# Substitutions in a minibinder against a Bacillus KinB activation protein

The target, KinB signaling pathway activation protein from an unclassified Bacillus (possibly a single domain): MNVITTFTEKRRQKQMKYERSVLREVNIEELKRKVQEFFGSTRLTAGLFKNPGILEACYDVALESYLLGANLSKFAHSGEAIESTLKRCEPEETHLIDTLYNFLLYWGAGEEGFYSEALYFQCEQYVRSWWMAGYEKGRRRYKLRLH

The starting minibinder: MSFARFLSYILKFVKFRLRFLKEIIKRLEKNGGKNGDEVRRYKRFFKRTERRYEILEELVEEEEEEEEE

Computed backbone of the complex, before any changes:
Amino acid sequence: MNVITTFTEKRRQKQMKYERSVLREVNIEELKRKVQEFFGSTRLTAGLFKNPGILEACYDVALESYLLGANLSKFAHSGEAIESTLKRCEPEETHLIDTLYNFLLYWGAGEEGFYSEALYFQCEQYVRSWWMAGYEKGRRRYKLRLH
Amino acid sequence: MSFARFLSYILKFVKFRLRFLKEIIKRLEKNGGKNGDEVRRYKRFFKRTERRYEILEELVEEEEEEEEE
């Protein structure tokens, strides 16, 4: 038995337990509301019920963004500024933005209004909004444990 | 919509993302050369997505068992 392998598996299980607890607290109505908030003024809204893959992508990316923020909130208790923490995950955040944008563009092929720089900007704001929510939630959970 | 149905709803998309990421990694590794950082980045995305799939699958099973009561 490799001690390093056992330690790595224990750390993985601890991370999974944390992320599982965060996911159990998900507010489905808030997920729906934010889709409307960030995409409600685009032609995407007209197609949301027509193509359920769009909603699946929006919800999945929201959960990933939320968990990314929550996981990185640990750096707040060591005094790191939020802007520095954002730089740590810039590749991951960009990947989530690109993932959402490309899937929304793909599912919206053949409809006017999906192809625009405005759609990419909306994806950026949506991902960042969920990232911030997760970061704040994780920061608050840590503070409560210290008290 | 129940929590179990919501989780099952997005589990399909996560499974699709795993296939997509795996294909990207295969293409990057096949084209060798100066793609080491990019391959490492996508493998990190894949590992993260894999963890999400496992958690969602476990949660769906738990919710279905509770519903059978």
């Amino acid at each position: 038995m490799n001690v390093i392998t056992t330690f790595t598996e224990k750390r993985r299980q601890k991370q999974m337990k944390y992320e599982r607890s965060v996911l159990r607290e998900v507010n489905i109505e808030e997920l729906k509301r934010k889709v409307q908030e960030f995409f409600g003024s685009t032609r995407l809204t007209a197609g949301l019920f027509k193509n359920p893959g769009i909603l699946e992508a929006c919800y999945d990316v929201a959960l990933e963004s939320y968990l990314l923020g929550a996981n990185l909130s640990k750096f707040a208790h060591s005094g790191e500024a939020i802007e520095s923490t954002l730089k740590r995950c810039e590749p991951e955040e960009t990947h989530l933005i690109d993932t959402l944008y490309n899937f929304l563009l793909y599912w919206g092929a053949g409809e006017e209004g999906f192809y625009s720089e405005a759609l990419y900007f909306q994806c950026e704001q949506y991902v960042r909004s969920w990232w911030m929510a997760g970061y704040e939630k994780g920061r608050r959970r840590y503070k409560l444990r210290l008290h | 919509m129940s929590f179990a149905r919501f989780l099952s709803y997005i589990l399909k998309f996560v499974k699709f993302r795993l296939r997509f990421l795996k294909e990207i990694i295969k293409r990057l590794e096949k084209n060798g050369g100066k793609n080491g950082d990019e391959v490492r980045r996508y493998k990190r995305f894949f590992k993260r997505t894999e963890r999400r799939y496992e958690i969602l699958e476990e949660l769906v099973e738990e919710e279905e068992e509770e519903e059978e009561e």

The site was largely helical. Binder helix 1 lay against a hydrophobic patch (target Ile28, Leu31, Tyr59 and Leu63) and extended past target Asp60 to Phe103. Helix 2 ran from target Pro91 and His95, across acidic Glu64 and Glu19, to Met16 and basic Arg12, Arg20 and Arg24.

All structures and binding effects here were computed, not measured. Each variant was made from the best design so far and compared with it.

## 1. Binder Glu62

Changing glutamate 62 to asparagine had a negative predicted effect. On helix 2, the glutamate had formed salt bridges with target Arg20 and Arg24. The shorter, uncharged asparagine made no lasting contact, suggesting that this basic patch needs a partner with negative charge and reach.

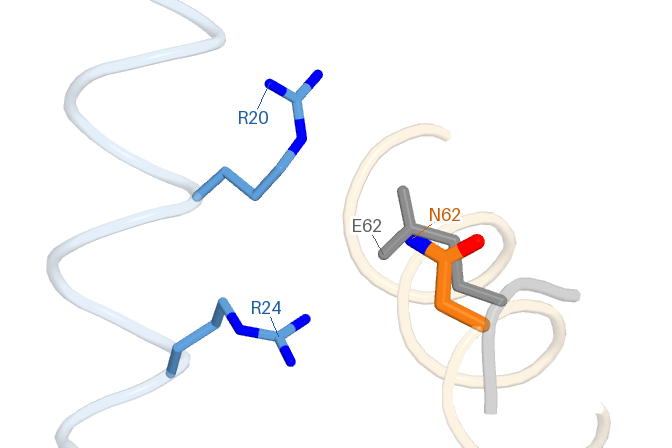
Glutamate 62 to asparagine near target Arg20 and Arg24, with the old side chain gray, the new one orange and target residues blue. In every panel, a dashed line is a polar contact in that particular model; the text counts only contacts that most of the models share.

## 2. Binder Phe13

The substitution of phenylalanine 13 to tryptophan, in helix 1, was predicted to be neutral. The larger ring retained target Glu56, Ala57 and Phe103, reached Trp107 and hydrogen-bonded to the backbone of Gly53. It lost target Asp60, however, and binder Phe6 and Tyr9 shed contacts, perhaps cancelling the gains.

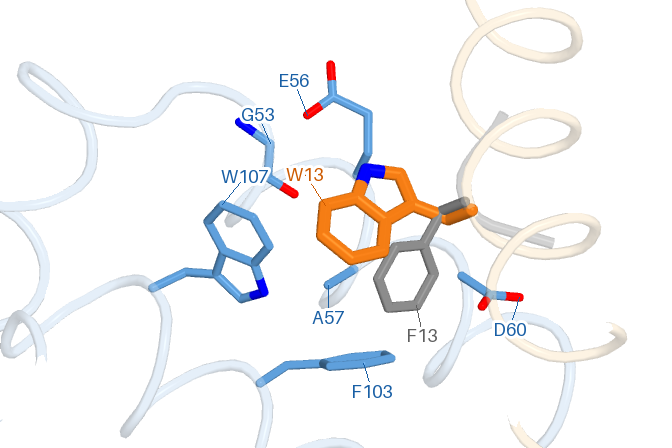
Phenylalanine 13 to tryptophan, with target Gly53, Glu56, Asp60, Phe103 and Trp107.

## 3. Binder Phe6 and Phe16

With phenylalanine 6 to tryptophan and phenylalanine 16 to histidine, the modelled interaction got weaker. Trp6 stayed in the hydrophobic patch but exchanged target Leu63 for Lys32, while the more polar His16 lost target Phe103. Excess bulk at 6 or lost aromatic packing at 16 could have been responsible.

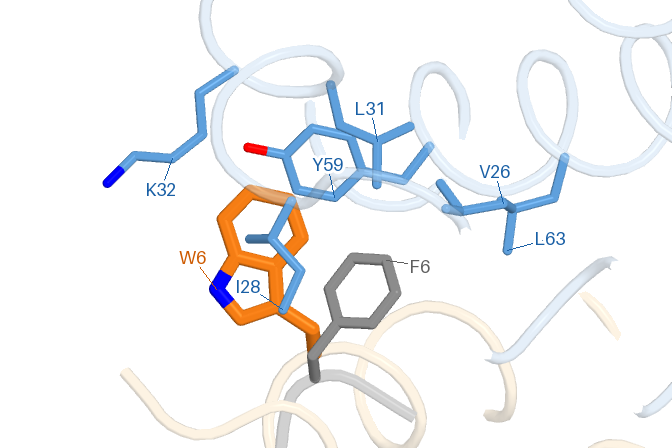
Phenylalanine 6 to tryptophan, with target Ile28, Leu31, Lys32, Tyr59 and Leu63.

## 4. Binder Arg17 and Arg48

Arginine 17 to phenylalanine, together with arginine 48 to histidine, was predicted to be severely damaging. From different helices, both arginines had formed salt bridges with target Glu64, and Arg17 also with Asp60. The variant could not be placed reliably on the target, plausibly because these acids had lost positive partners.

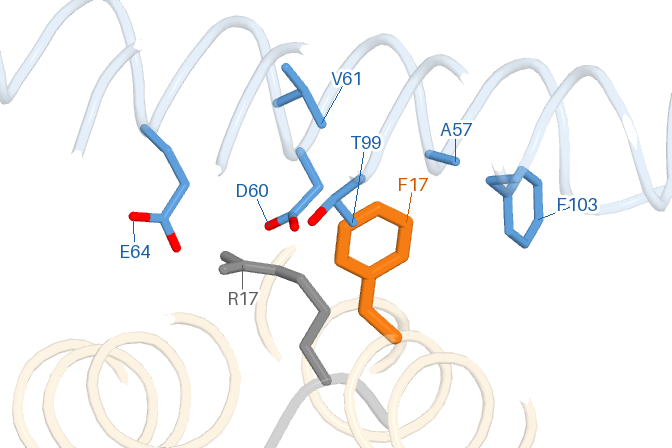
Arginine 17 to phenylalanine, with target Asp60, Glu64, Thr99 and Phe103.

## 5. Binder Leu59

Leucine 59 to methionine left the modelled interaction essentially unchanged. Both side chains lay against target Arg20 and Arg24, whose hydrocarbon stems offer nonpolar surface. The flexible methionine also reached target Leu23, to no evident advantage.

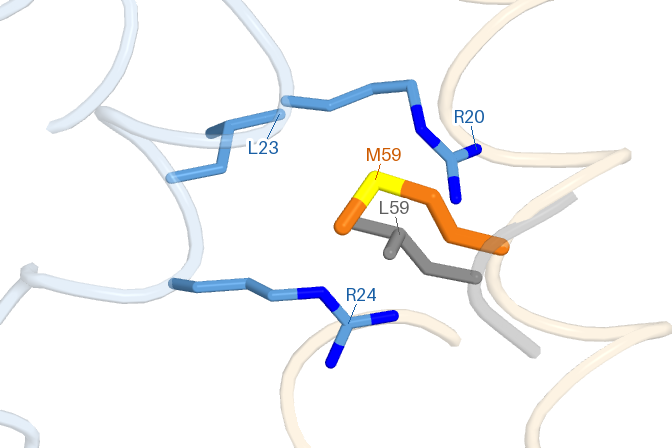
Leucine 59 to methionine, with target Arg20, Leu23 and Arg24.

## 6. Binder Phe45

Phenylalanine 45 to tyrosine was predicted to be tolerated, without gain. The ring remained against target Glu92 and His95, and the tyrosine hydrogen-bonded to the backbone of Pro91. Binder Arg44 and Arg48 lost salt bridges, which may have offset the new bond.

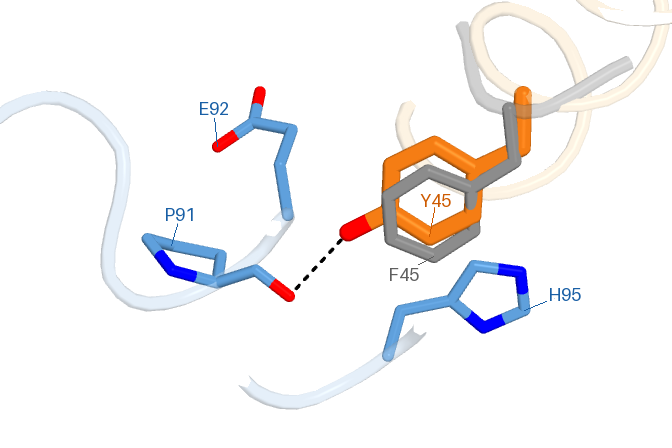
Phenylalanine 45 to tyrosine, with target Pro91, Glu92 and His95.

## 7. Binder Ile55 and Glu62

For isoleucine 55 to glutamate with glutamate 62 to glutamine, the predicted effect was strongly negative, and no dependable binding arrangement emerged. Ile55 had rested on target Met16 and Arg20. The pair put charge into that nonpolar contact while removing the charge facing target Arg20 and Arg24, and either change may have hurt.

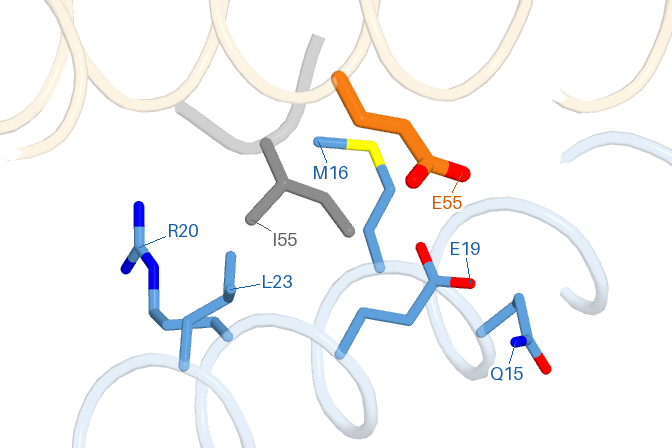
Isoleucine 55 to glutamate, with target Met16, Glu19 and Arg20.

## 8. Binder Arg51

Arginine 51 to phenylalanine made the modelled interaction much stronger. The arginine, on helix 2, had lain along target Gln15, Met16 and Glu19, forming a salt bridge with the last. The ring covered the same residues plus Arg12, while binder Arg48 took over pairing with target Glu19.

A flat, hydrophobic group probably suited the methionine and the stems of its polar neighbours, without the cost of partly burying a charge. This variant became the best design so far.

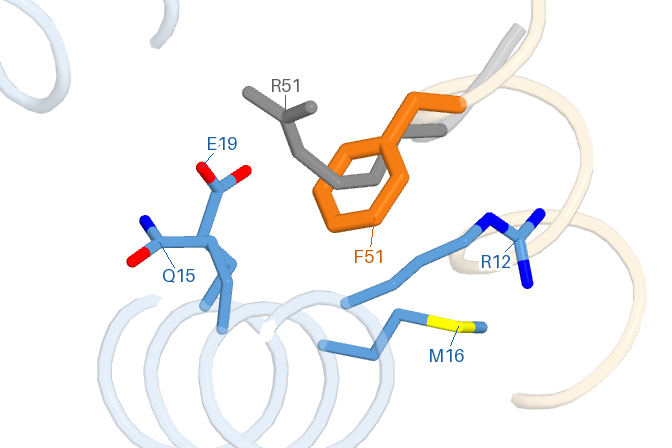
Arginine 51 to phenylalanine, with target Arg12, Gln15, Met16 and Glu19.

## 9. Binder Phe16 and Phe51

Combining phenylalanine 16 to tryptophan with phenylalanine 51 to glutamine was predicted to be highly deleterious. Trp16 kept target Phe103 and added Trp107, but Gln51 only grazed target Arg12, leaving Gln15, Met16 and Glu19. Losing the ring at 51 was a likely cause, although the tryptophan's share could not be separated.

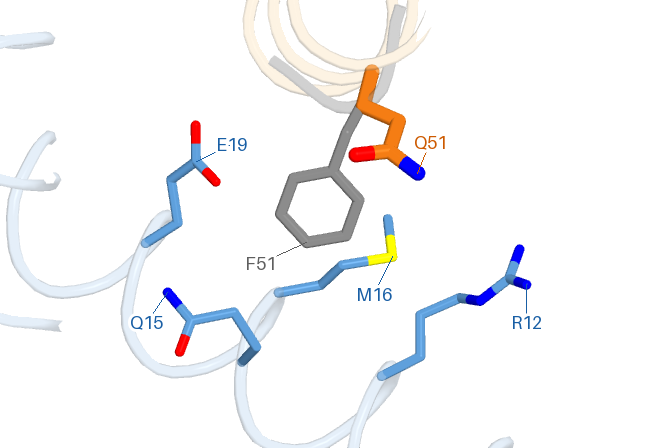
Phenylalanine 51 to glutamine, with target Arg12, Gln15, Met16 and Glu19.

## 10. Binder Tyr42

After tyrosine 42 to tryptophan, the modelled interaction got much weaker. The tyrosine, on helix 2, had made no persistent target contact, whereas tryptophan reached target His95. Binder Lys12 lost its packing against target Glu56, and binder Phe13 and Arg17 lost Thr99, so the added bulk may have displaced helix 1.

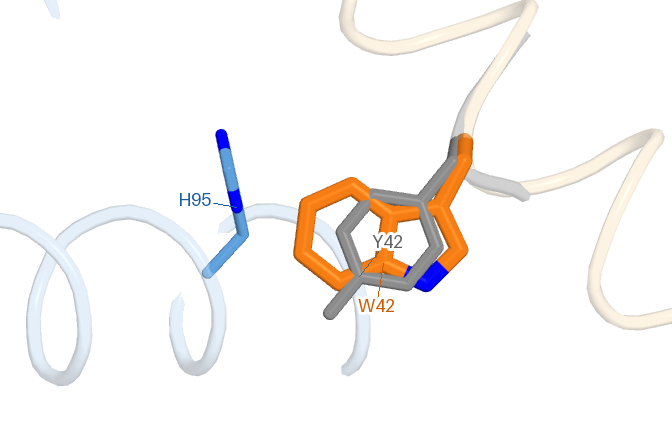
Tyrosine 42 to tryptophan, with target His95.

## 11. Binder Ser2

The predicted effect of serine 2 to tryptophan was strongly negative. Just ahead of helix 1, serine had brushed target Ile28, and tryptophan settled against it. Binder Phe6, however, lost target Val26 and Leu63, hinting that the large ring disturbed the neighbouring packing.

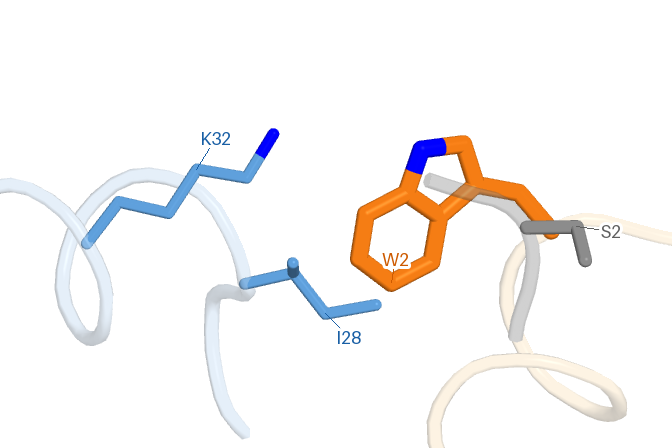
Serine 2 to tryptophan, with target Ile28 and Lys32.

## 12. Binder Arg41 and Phe45

Arginine 41 to histidine plus phenylalanine 45 to arginine was predicted to be very damaging. His41 gave up a marginal contact with target Pro91. Arg45 also left Pro91, but gained a salt bridge with target Glu92 and a hydrogen bond to His95. These polar bonds may have been poor compensation for the ring, though neither substitution was tested alone.

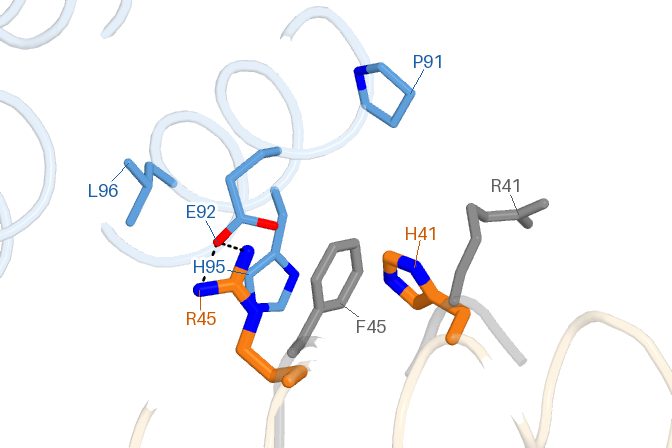
Arginine 41 to histidine and phenylalanine 45 to arginine, with target Pro91, Glu92 and His95.

## 13. Binder Glu54 and Ile55

Glutamate 54 to aspartate and isoleucine 55 to valine were together predicted to be neutral. Asp54 kept the salt bridge with target Arg12 but no longer touched Met16, and Val55 still met target Met16, Glu19 and Arg20. Shortening seemed acceptable here when each side chain kept its chemical character.

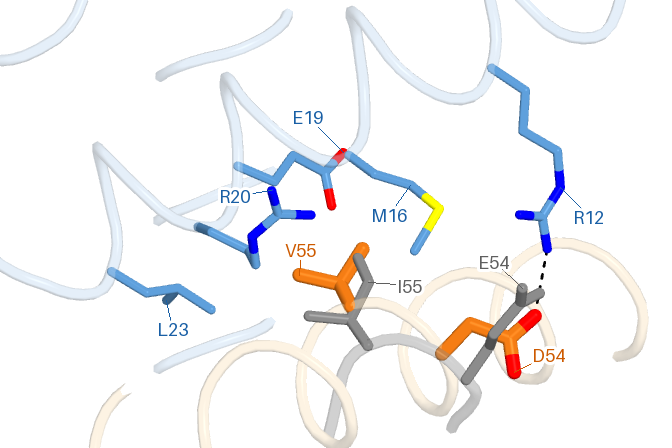
Glutamate 54 to aspartate and isoleucine 55 to valine, with target Arg12, Met16, Glu19 and Arg20.

## 14. Binder Phe3 and Phe45

The modelled interaction got far weaker with phenylalanine 3 to tyrosine and phenylalanine 45 to methionine. Tyr3 traded packing against target Leu23 and Arg24 for hydrogen bonds to their backbone and contact with Ile28. Met45 kept the ring's partners. Elsewhere, binder Arg48 lost its salt bridges to target Glu19 and Glu64, and binder Arg52 its bridge to Asp60. That may explain the decline, but not which substitution caused it.

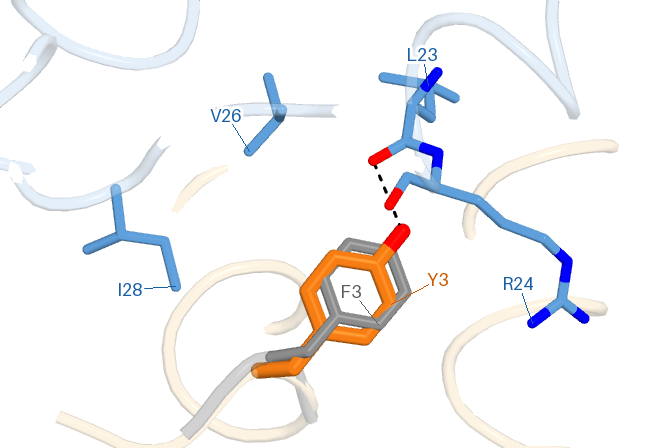
Phenylalanine 3 to tyrosine, with target Leu23, Arg24 and Ile28.

## 15. Binder Ile10

Isoleucine 10 to alanine made no appreciable difference to the modelled interaction. The isoleucine, on helix 1, had touched target Tyr59, Asp60 and Leu63, whereas alanine reached only Asp60. The contacts did not explain this tolerance, though alanine's preference for helices may have helped.

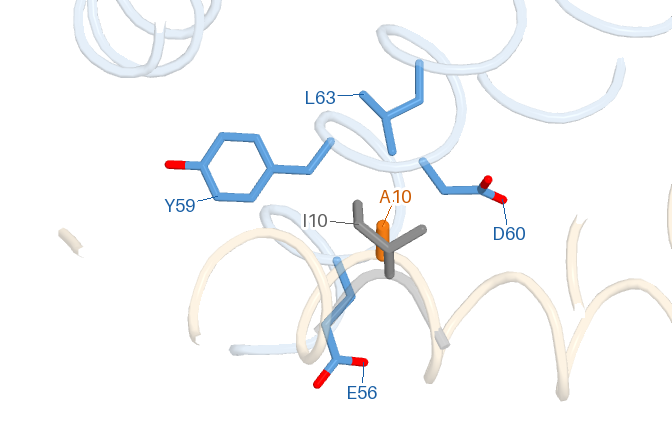
Isoleucine 10 to alanine, with target Tyr59, Asp60 and Leu63.

## 16. Binder Lys12 and Arg40

Lysine 12 to arginine with arginine 40 to leucine was predicted to be tolerated, with no benefit. The new arginine on helix 1 preserved the lysine's packing and salt bridge with target Glu56. Position 40 had no regular target partner before or after.

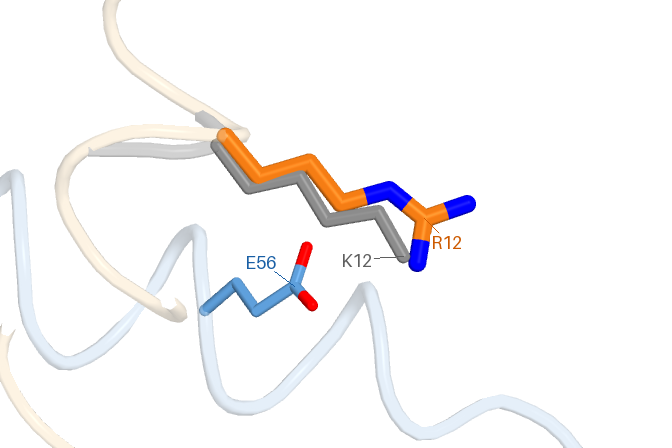
Lysine 12 to arginine, from the paired variant, with target Glu56.

## 17. Binder Lys12

On its own, lysine 12 to arginine was predicted to be neutral. The salt bridge with target Glu56 again survived, suggesting that either long, basic side chain served. By comparison with variant 16, the leucine at 40 had apparently mattered little.

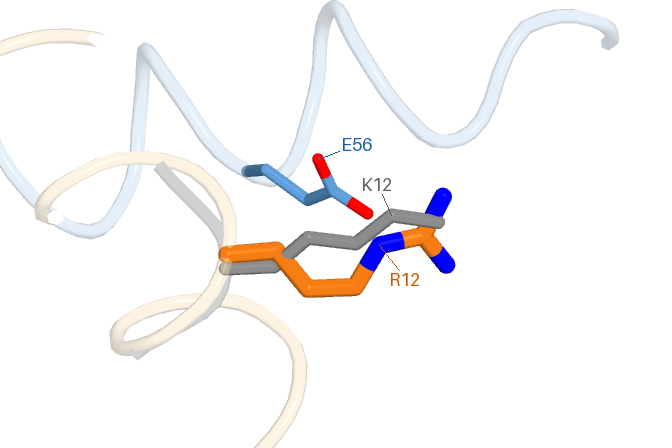
Lysine 12 to arginine, with target Glu56.

## 18. Binder Ile55

Isoleucine 55 to valine alone had a negligible predicted effect. As in variant 13, valine retained target Met16, Glu19 and Arg20. A branched hydrophobic side chain seemed sufficient, with or without isoleucine's extra carbon.

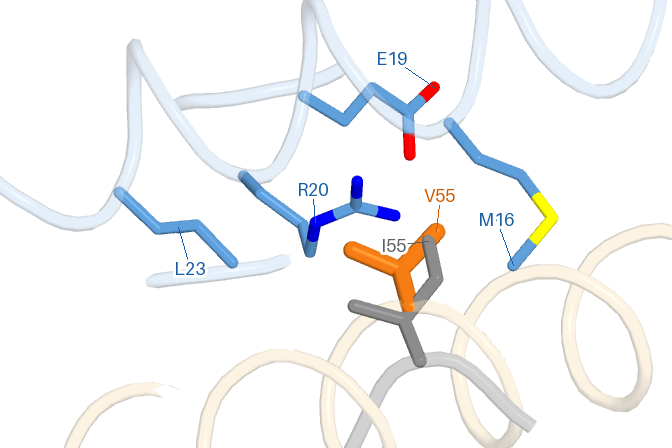
Isoleucine 55 to valine, with target Met16, Glu19 and Arg20.

## 19. Binder Phe6 and Tyr9

Phenylalanine 6 to leucine together with tyrosine 9 to methionine was predicted to be beneficial. Leu6 kept target Ile28, Leu31 and Tyr59 while releasing Val26 and Leu63. Met9 kept target Glu56 and Tyr59 and added Leu55. Slimmer, more flexible side chains may have fitted better around target Tyr59, even though binder Arg17 lost its salt bridge to Glu64. Both substitutions were carried forward, and neither could be credited individually.

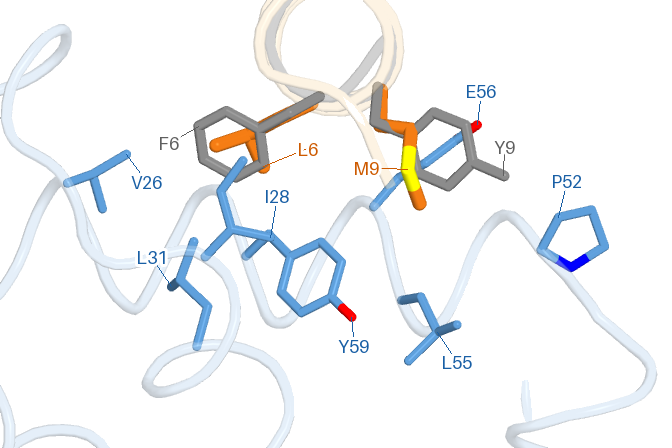
Phenylalanine 6 to leucine and tyrosine 9 to methionine, with target Ile28, Leu31, Leu55, Glu56 and Tyr59.

## The final design

Variant 19 was the best overall, combining arginine 51 to phenylalanine, phenylalanine 6 to leucine and tyrosine 9 to methionine. Its interface was modelled with confidence, and its predicted binding was far better than that of the starting design.

Its sequence: MSFARLLSMILKFVKFRLRFLKEIIKRLEKNGGKNGDEVRRYKRFFKRTEFRYEILEELVEEEEEEEEE

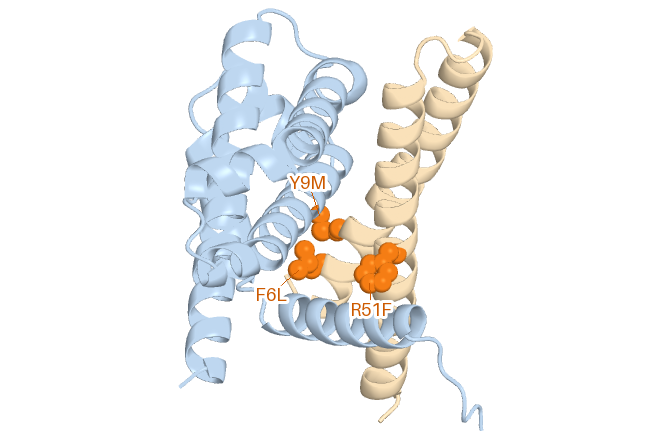
The final complex, with the target pale blue, the binder pale orange and side chains that differ from the start as orange spheres.

## What this target wants from a binder

The predictions favored hydrophobic packing framed by complementary charges. The clearest preference was for phenylalanine at binder position 51, over target Met16. On helix 1, they favored leucine 6 and methionine 9 as a pair around target Tyr59. Aromatic rings at 13 and 16 faced target Phe103, and another at 45 faced His95. Position 55 accepted isoleucine or valine, 59 leucine or methionine, and 10 even alanine.

The favored designs kept arginines at binder positions 17, 48 and 52 against target Glu19, Asp60 and Glu64, and a basic residue at 12 against Glu56. They also kept an acid at 54 against target Arg12, and glutamate at 62 against Arg20 and Arg24.

The predictions argued against tryptophan at binder position 2 or 42 and against removing the charge at 62. Less certainly, because the evidence came from paired substitutions, they disfavored replacing arginines 17 and 48, adding charge at 55, putting glutamine at 51, enlarging position 6, and giving up the ring at 45. An added contact was often no gain when packing or salt bridges elsewhere were lost.